Designing an antibody against a bacterial thioesterase

Our target is a thioesterase from Alphaproteobacteria, or possibly one domain of it. The site combines a face of strands, rich in charged side chains, with neighbouring loops and stretches near both ends of the chain.

Here is the target: MSDMRETFRGIVLPGQCDHFGHLNVRYYAHFFDDGAFHLWSLFGYSLRDMRAQGFHTVVAHTATDYLRELIAGDLFVIRGAFIHLGTKSVRYRQEMWHADTGDLHARQEGVEVFFDPDTRAARALPDAVRATIAPHVVRSPAGQNN

And here is our starting antibody Fv: VH: QVQLQESGPGLVKPSETLSLTCTVSGFSIEYHYWHWVRQAPGKGLEWLGVIDDTGLTLYNTPFTSRLTISVDTSKNQFSLKLSSVTAADTAVYYCARSQLGAFDHWGQGTLVTVSS VL: EIVLTQSPDFQSVTPKEKVTITCRASQSVGNELHWYQQKPDQSPKLLIKHATTLESGIPSRFSGSGSGTDFTLTINSLEAEDAATYYCQQDYSKNITFGQGTKLEIK

Modelled complex:
């Protein structure tokens, strides 16, 4: 197991399902977005903290693999970790697991870019943010070996 | 049915590199976490590290300078290299799969002896 | 590093008895604690995941309890085939660790 942290836990509700009775794809995105905010907050960087420090992030990219359906009443847990630190960006991994079966139901990678809200321009990660997160990055040794 | 099988030399000389491969059959290596665990004769289990299908890795702290785990998704395999071995590295080496942190599938294990 | 300390190290037991094995973590691991059985010359076998959930195909005489730092594996009517070494394992921290093991033998 990698150093993935639990960031969100929930239950699928009937109103969140599509006409086949499966969790609608938009709610995977909804829950992963909630998970991403909690991931930041675990390191002391809620939106409130970011505003106080004068920076923000925006999502520049996400990719989601949908592996297994969820149905109403299913319990799920989201785990997340930062997997790469760039000059102006971070990359993170999020995983949605069925809480009872232990099966992986969805996997997401996302990229967030730092920006200055006053200038509305991209900016480097603040030194304090890099120092706080860097020890906890789950990383590939120079990418995949094949 | 998921099966894992370790392969590689059973005898390695001190200071050389221990190299093992785990072949996964009956299941795709993709979207899972794959581990190496060892057990010295008469001793307990020691986790070495983990890799996933995208190449993300995490190594047990004492091994970070000597251990390399790699994956080849096209062959449905992952591998272990442990450099600069000593007699203390003599053990049965297991490959294993985890699901939400529990090791639900294990290989048979292969004994590697470090001896002159 | 999270150290898992099992008790006892060794126990000689009579068939049909109830057996209790404990695992104590040096810091809280929530429910991220798993139990394995290892018979001589065999690989480990998952019994209990996430402290209390019985793995599919494992006899119902096995059960797990606890959370945080104190966990228990219970065998409610020991059978001869249960002679083995039992390990707990945590995955709460990035360095996965195992307990030192508990060996059960049949009298």
């Amino acid at each position: 197991m990698s150093d993935m942290r639990e960031t969100f836990r929930g239950i699928v509700l009937p109103g969140q399902c599509d006409h086949f009775g499966h969790l609608n794809v938009r709610y995977y995105a909804h829950f992963f977005d909630d998970g991403a905010f909690h991931l930041w907050s675990l390191f002391g960087y809620s939106l409130r903290d970011m505003r106080a420090q004068g920076f923000h992030t925006v999502v520049a990219h996400t990719a989601t693999d949908y592996l297994r359906e969820l149905i109403a009443g299913d319990l799920f847990v989201i785990r997340g970790a930062f997997i790469h630190l760039g000059t102006k960006s971070v990359r993170y991994r999020q995983e949605m697991w069925h809480a009872d079966t232990g099966d992986l139901h969805a996997r997401q990678e996302g990229v967030e870019v730092f920006f200055d809200p006053d200038t509305r321009a991209a900016r480097a990660l603040p030194d304090a943010v890099r120092a706080t997160i860097a020890p906890h990055v789950v990383r590939s040794p120079a990418g995949q070996n094949n | 049915q998921v099966q894992l099988q370790e392969s590689g030399p059973g005898l390695v000389k001190p200071s050389e590199t221990l190299s093992l491969t785990c072949t996964v059959s009956g299941f795709s290596i993709e979207y899972h976490y794959w581990h190496w665990v060892r057990q010295a004769p008469g001793k307990g289990l020691e986790w070495l590290g983990v890799i996933d299908d995208t190449g993300l890795t995490l190594y047990n702290t004492p091994f970070t300078s000597r251990l390399t785990i790699s994956v080849d998704t096209s062959k449905n395999q992952f591998s272990l290299k442990l450099s600069s071995v000593t007699a203390a590295d003599t053990a049965v080496y297991y490959c294993a799969r985890s699901q939400l942190g529990a090791f639900d599938h294990w290989g048979q294990g292969t004994l590697v002896t470090v001896s002159s | 590093e999270i150290v898992l300390t099992q008790s006892p190290d060794f126990q000689s037991v009579t068939p049909k008895e109830k057996v209790t094995i404990t695992c104590r973590a040096s810091q809280s691991v929530g429910n991220e604690l798993h139990w394995y059985q290892q018979k001589p010359d065999q690989s480990p076998k998952l019994l209990i995941k996430h402290a209390t959930t019985l793995e599919s195909g494992i006899p119902s005489r096995f059960s797990g309890s606890g959370s945080g730092t104190d966990f228990t594996l219970t065998i409610n009517s020991l059978e001869a085939e249960d002679a083995a070494t039992y390990y707990c394992q945590q995955d709460y921290s990035k360095n996965i660790t195992f307990g030192q093991g508990t060996k059960l033998e049949i009298k």

Numbering is sequential along each chain. Antibody residues are marked heavy or light, and all others are the target's. The structures and outcomes we discuss are computed predictions, so real binding may differ.

1. Carrying glutamine in place of heavy Thr57, the antibody is predicted to bind better than the starting design. Threonine hydrogen-bonds to the Arg139 backbone and rests against Pro141, whereas glutamine only grazes Met1, Val138, Ser140 and Pro141. These contacts don't explain the gain, but the variant becomes the current lead.

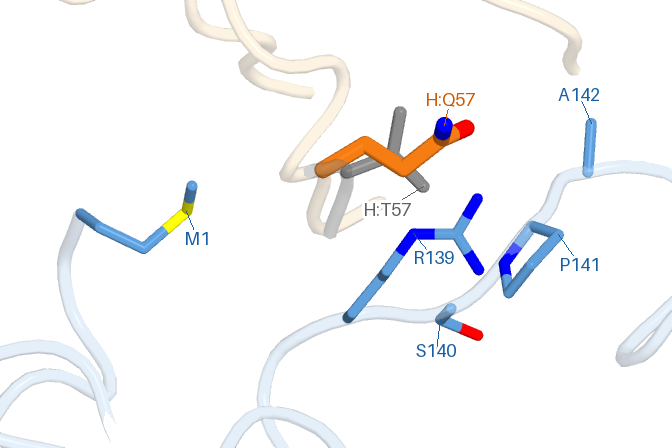
Glutamine (orange) in place of heavy Thr57 (gray), with target Met1, Arg139, Ser140 and Pro141 in blue. These views use one predicted model apiece and draw its polar contacts as dashes; the text goes by what most predictions agree on, which may be fewer bonds.

2. Tryptophan in place of heavy Tyr31 is predicted to be affinity-reducing. Tyrosine hydrogen-bonds to Asp65 and lies against it, Leu67 and Arg107. Tryptophan also reaches Tyr66, Leu104 and Ala106, but the hydrogen bond goes, as does the salt bridge from heavy Asp52 to Arg107. Extra surface apparently cannot replace those polar contacts.

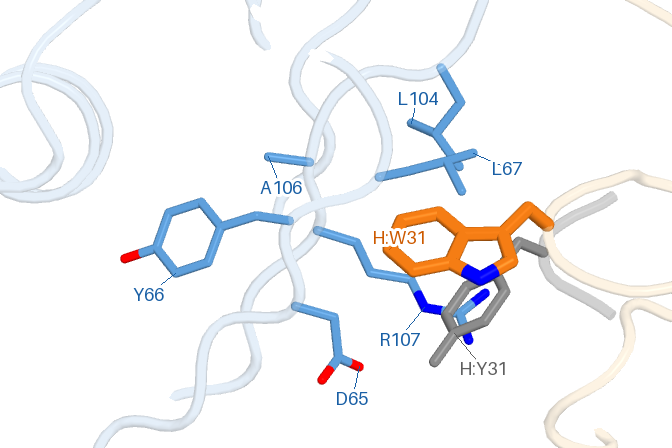
Tryptophan in place of heavy Tyr31, with target Asp65, Leu67 and Arg107.

3. Introducing isoleucine in place of heavy Tyr31 sharply lowers predicted affinity. No reliable bound arrangement emerges, so we can only infer that this short, branched side chain supplies neither the ring's packing nor the bond to Asp65.

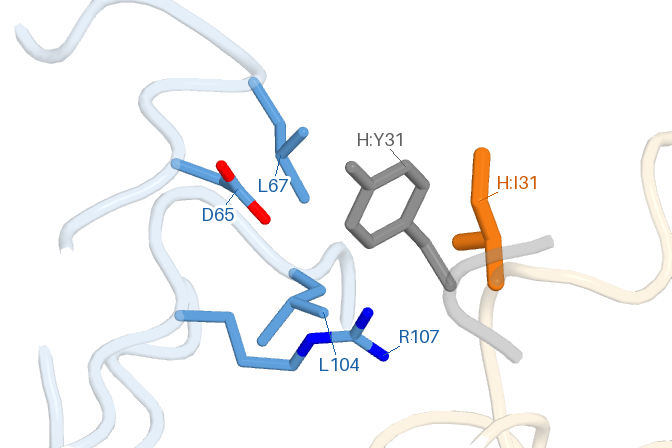
Isoleucine in place of heavy Tyr31, overlaid on the earlier pose with target Asp65, Leu67 and Arg107.

4. With tryptophan in place of heavy Asp53, the antibody is expected to bind far less tightly than the current lead. Aspartate forms a salt bridge with Arg107. The variant's placement is uncertain, but a bulky, neutral ring cannot provide that charge pairing.

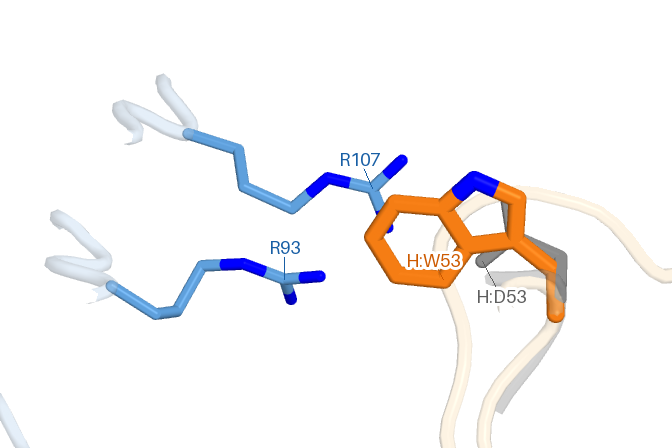
Tryptophan in place of heavy Asp53, overlaid on the earlier pose with target Arg93 and Arg107.

5. With methionine in place of heavy Tyr31, modelled engagement falls steeply, leaving no trustworthy complex. Flexible methionine, too, lacks a hydroxyl for Asp65. Since tryptophan costs less than either nonaromatic replacement, the ring probably matters as well.

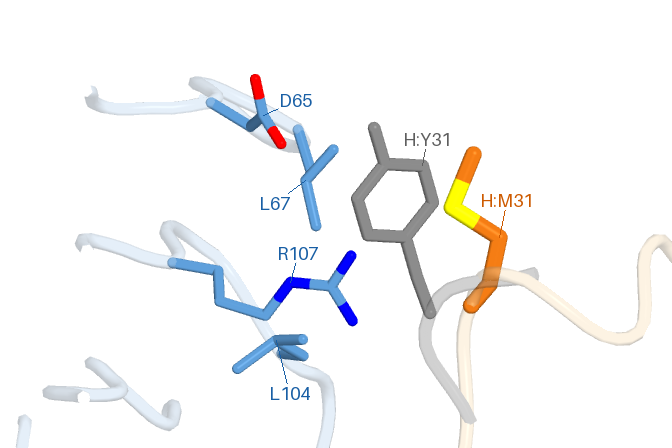
Methionine in place of heavy Tyr31, overlaid on the earlier pose with target Asp65, Leu67 and Arg107.

6. Carrying valine in place of light Ile96, the antibody is predicted to bind much like the current lead. Isoleucine has no consistent target contact there, and valine merely brushes Met1 and Ser2, so little seems at stake. Isoleucine stays.

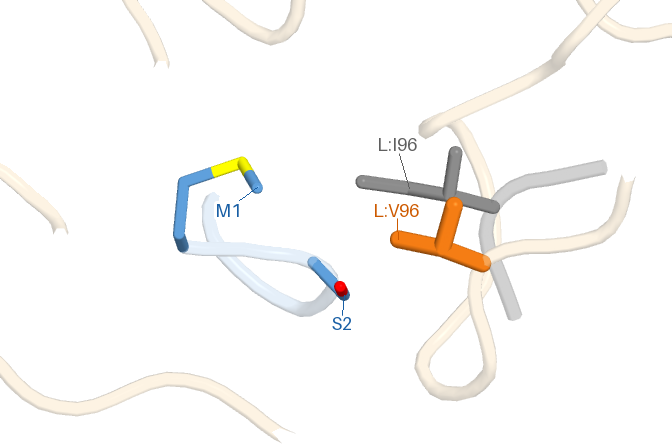
Valine in place of light Ile96, with target Met1 and Ser2.

7. Phenylalanine in place of heavy Tyr33 is computed to be strongly affinity-reducing. Tyrosine sits against Met1, Glu95 and Trp97 and hydrogen-bonds to Glu95. The variant cannot be placed reliably, but only the hydroxyl is removed, suggesting that this bond is important.

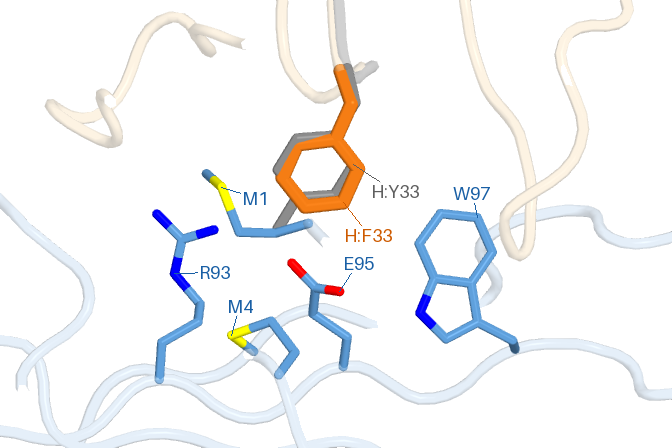
Phenylalanine in place of heavy Tyr33, overlaid on the earlier pose with target Met1, Glu95 and Trp97.

8. Introducing glutamate in place of light Ile96 raises predicted affinity. Where isoleucine has no lasting partner, glutamate touches Ser2 and hydrogen-bonds to it, plausibly explaining why it helps and valine doesn't. Backbone-mediated hydrogen bonds also appear from light Tyr92 to Arg5 and light Lys94 to Val137. We keep the change.

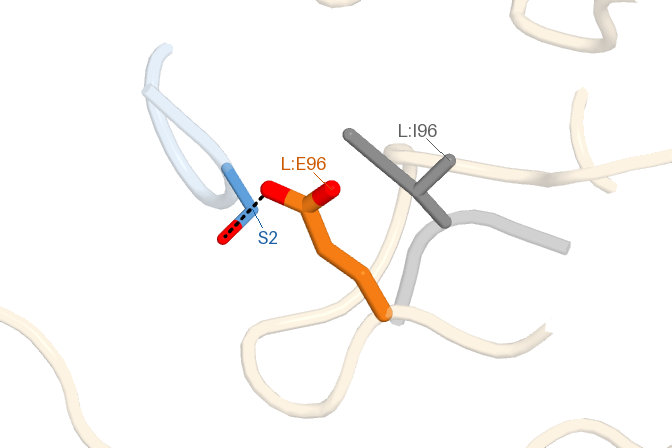
Glutamate in place of light Ile96, with target Ser2.

9. With glycine in place of heavy Asp52, arginine in place of heavy Tyr59 and threonine in place of light Ser93, binding is expected to be far weaker. In the current lead, the aspartate bridges Arg93 and Arg107, the tyrosine grazes Arg139, and the serine's backbone bonds to Ser2. Losing the salt bridges is a likely cause, but without a dependable structure or separate trials we cannot assign blame.

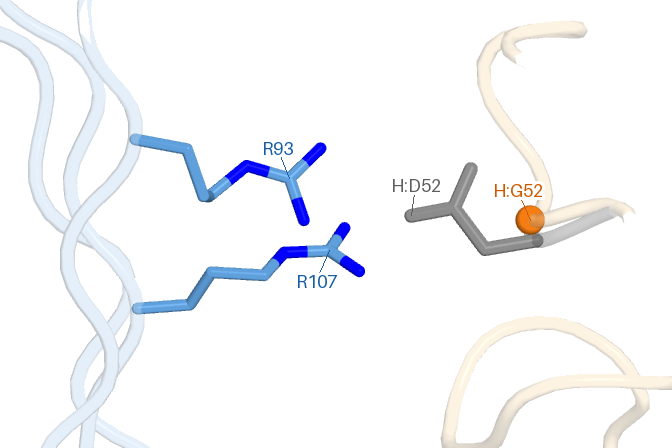
Glycine in place of heavy Asp52, overlaid on the earlier pose with target Arg93 and Arg107.

10. With glutamine in place of heavy Leu58, modelled engagement strengthens. Leucine lies against Met1, Ser2 and Val138. Glutamine keeps the Met1 contact and hydrogen-bonds to Ser2, although the hydrogen bonds gained in trial 8 disappear. An amide seems to suit the target's polar N-terminus, and we carry it forward.

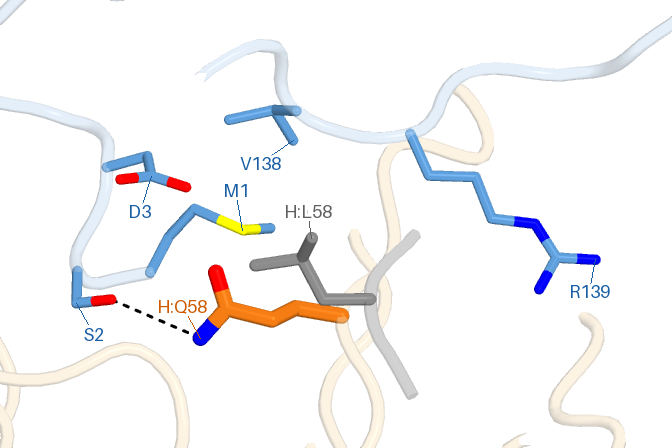
Glutamine in place of heavy Leu58, with target Met1, Ser2 and Val138.

11. Carrying methionine in place of heavy Tyr33, the antibody is predicted to bind far worse and has no well-defined position on the target. Like phenylalanine, methionine cannot donate tyrosine's hydrogen bond to Glu95, which may explain both results.

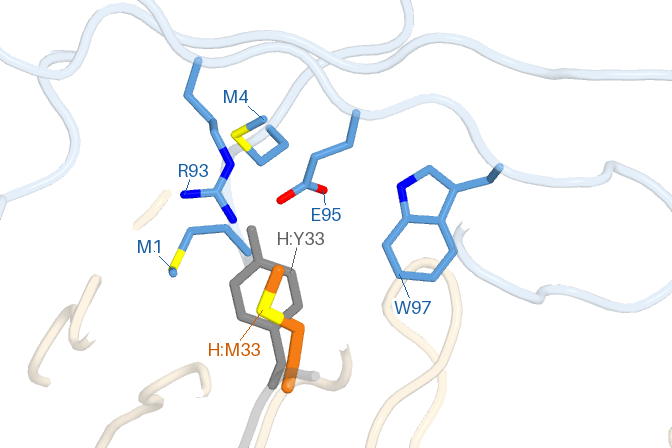
Methionine in place of heavy Tyr33, with target Met1, Glu95 and Trp97.

12. Tyrosine in place of light Glu32, glycine in place of light Ser93 and proline in place of light Asn95 are together predicted to be affinity-enhancing. The first trades a salt bridge with Arg79 for packing and a hydrogen bond with Glu6, perhaps also relieving repulsion between two acids. Glycine loses serine's backbone bond to Ser2 and only skims that residue, as does proline, where asparagine had no stable contact. Elsewhere, light Lys49 gains a hydrogen bond to the Thr101 backbone, and the light Asp91 backbone gains one to Arg79. We keep all three changes, crediting none individually.

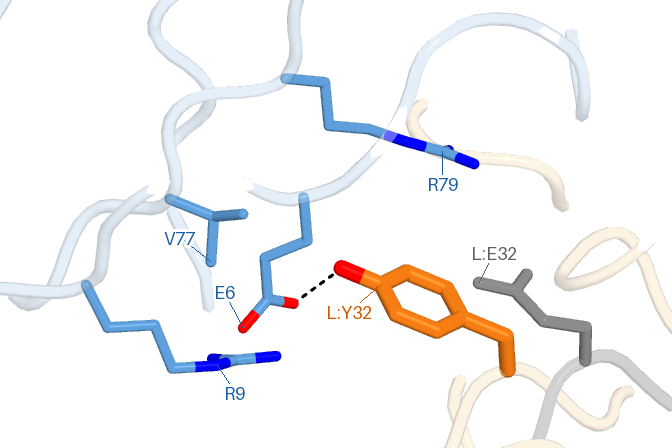
Tyrosine in place of light Glu32, with target Glu6 and Arg79.

13. Introducing proline in place of heavy Tyr33, leucine in place of heavy Asp53 and isoleucine in place of heavy Leu56 greatly lowers predicted affinity. This removes the polar partners of Glu95 and Arg107 and reshapes a side chain nestled against Ile83, Arg93, Val138 and Ser140. No credible complex results, and any of the three could contribute.

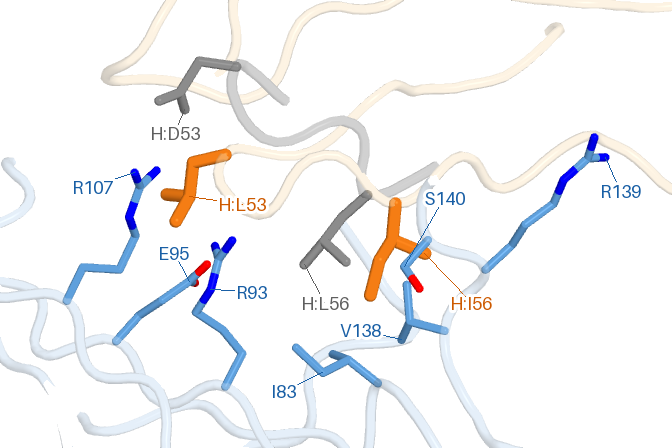
Isoleucine in place of heavy Leu56 and leucine in place of heavy Asp53, overlaid on the earlier pose with target Ile83, Arg93 and Arg107.

14. With leucine back in place of heavy Gln58, the antibody is expected to bind less tightly than the current lead. Leucine contacts Met1 and Val138 but gives up glutamine's hydrogen bonds to Ser2 and the Asp3 backbone, and light Tyr32 loses its packing against Glu6. This supports our reading of trial 10.

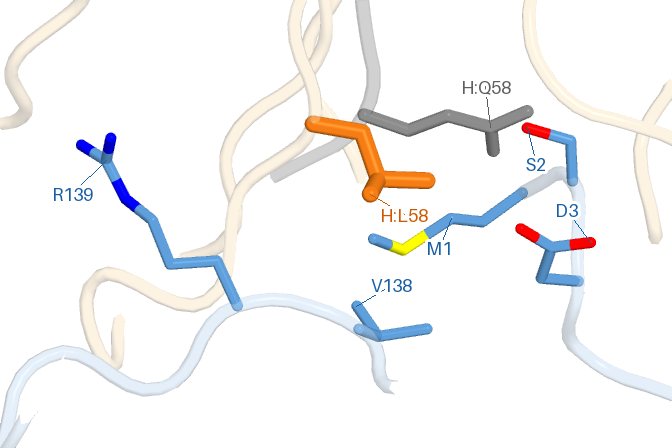
Leucine in place of heavy Gln58, with target Met1, Ser2, Asp3 and Val138.

15. With aspartate in place of heavy Leu56, histidine in place of heavy Gln58 and alanine in place of heavy Tyr59, modelled engagement drops sharply. The new contacts are uncertain. Charge beside hydrophobic Ile83, disturbed bonds to Ser2 and Asp3, and lost ring packing against Arg139 are all possible causes.

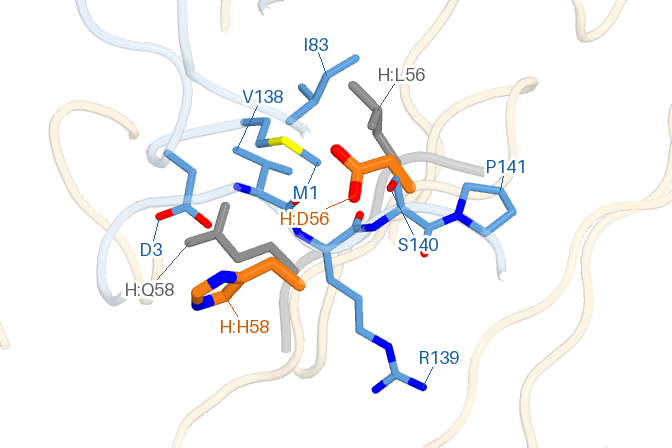
Aspartate in place of heavy Leu56 and histidine in place of heavy Gln58, overlaid on the earlier pose with target Asp3, Ile83 and Arg139.

The best design overall comes from trial 12 and is predicted to bind far better than the start, with a confidently modelled interface. It carries heavy Gln57 and Gln58, and light Tyr32, Gly93, Pro95 and Glu96.

Here is its sequence: VH: QVQLQESGPGLVKPSETLSLTCTVSGFSIEYHYWHWVRQAPGKGLEWLGVIDDTGLQQYNTPFTSRLTISVDTSKNQFSLKLSSVTAADTAVYYCARSQLGAFDHWGQGTLVTVSS VL: EIVLTQSPDFQSVTPKEKVTITCRASQSVGNYLHWYQQKPDQSPKLLIKHATTLESGIPSRFSGSGSGTDFTLTINSLEAEDAATYYCQQDYGKPETFGQGTKLEIK

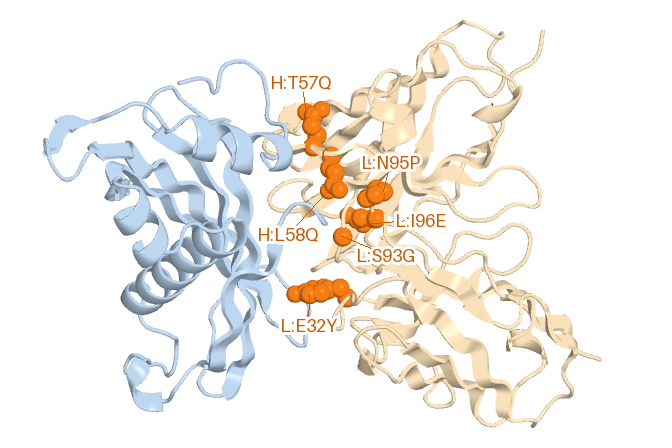
The final complex, with the target pale blue, the antibody pale orange and the changed side chains as orange spheres.

So what does this target want? The predictions favor tyrosines at heavy 31 and 33, offering rings for packing and hydroxyls for Asp65 and Glu95. They favor keeping acids opposite the target's arginines, with heavy Asp52 and Asp53 facing the Arg93 and Arg107 patch and light Asp91 facing Arg79, while heavy Leu56 covers Ile83. At the target's N-terminus, they prefer the hydrogen-bonding heavy Gln58 and light Glu96 to the hydrophobic alternatives tried. They also favor heavy Gln57, which bonds to Arg139 in the final model, and light Tyr32 beside Glu6, though that tyrosine is tested only alongside light Gly93 and Pro95. They argue against stripping away the heavy-chain hydroxyls and acids, even for a larger side chain that touches more of the target.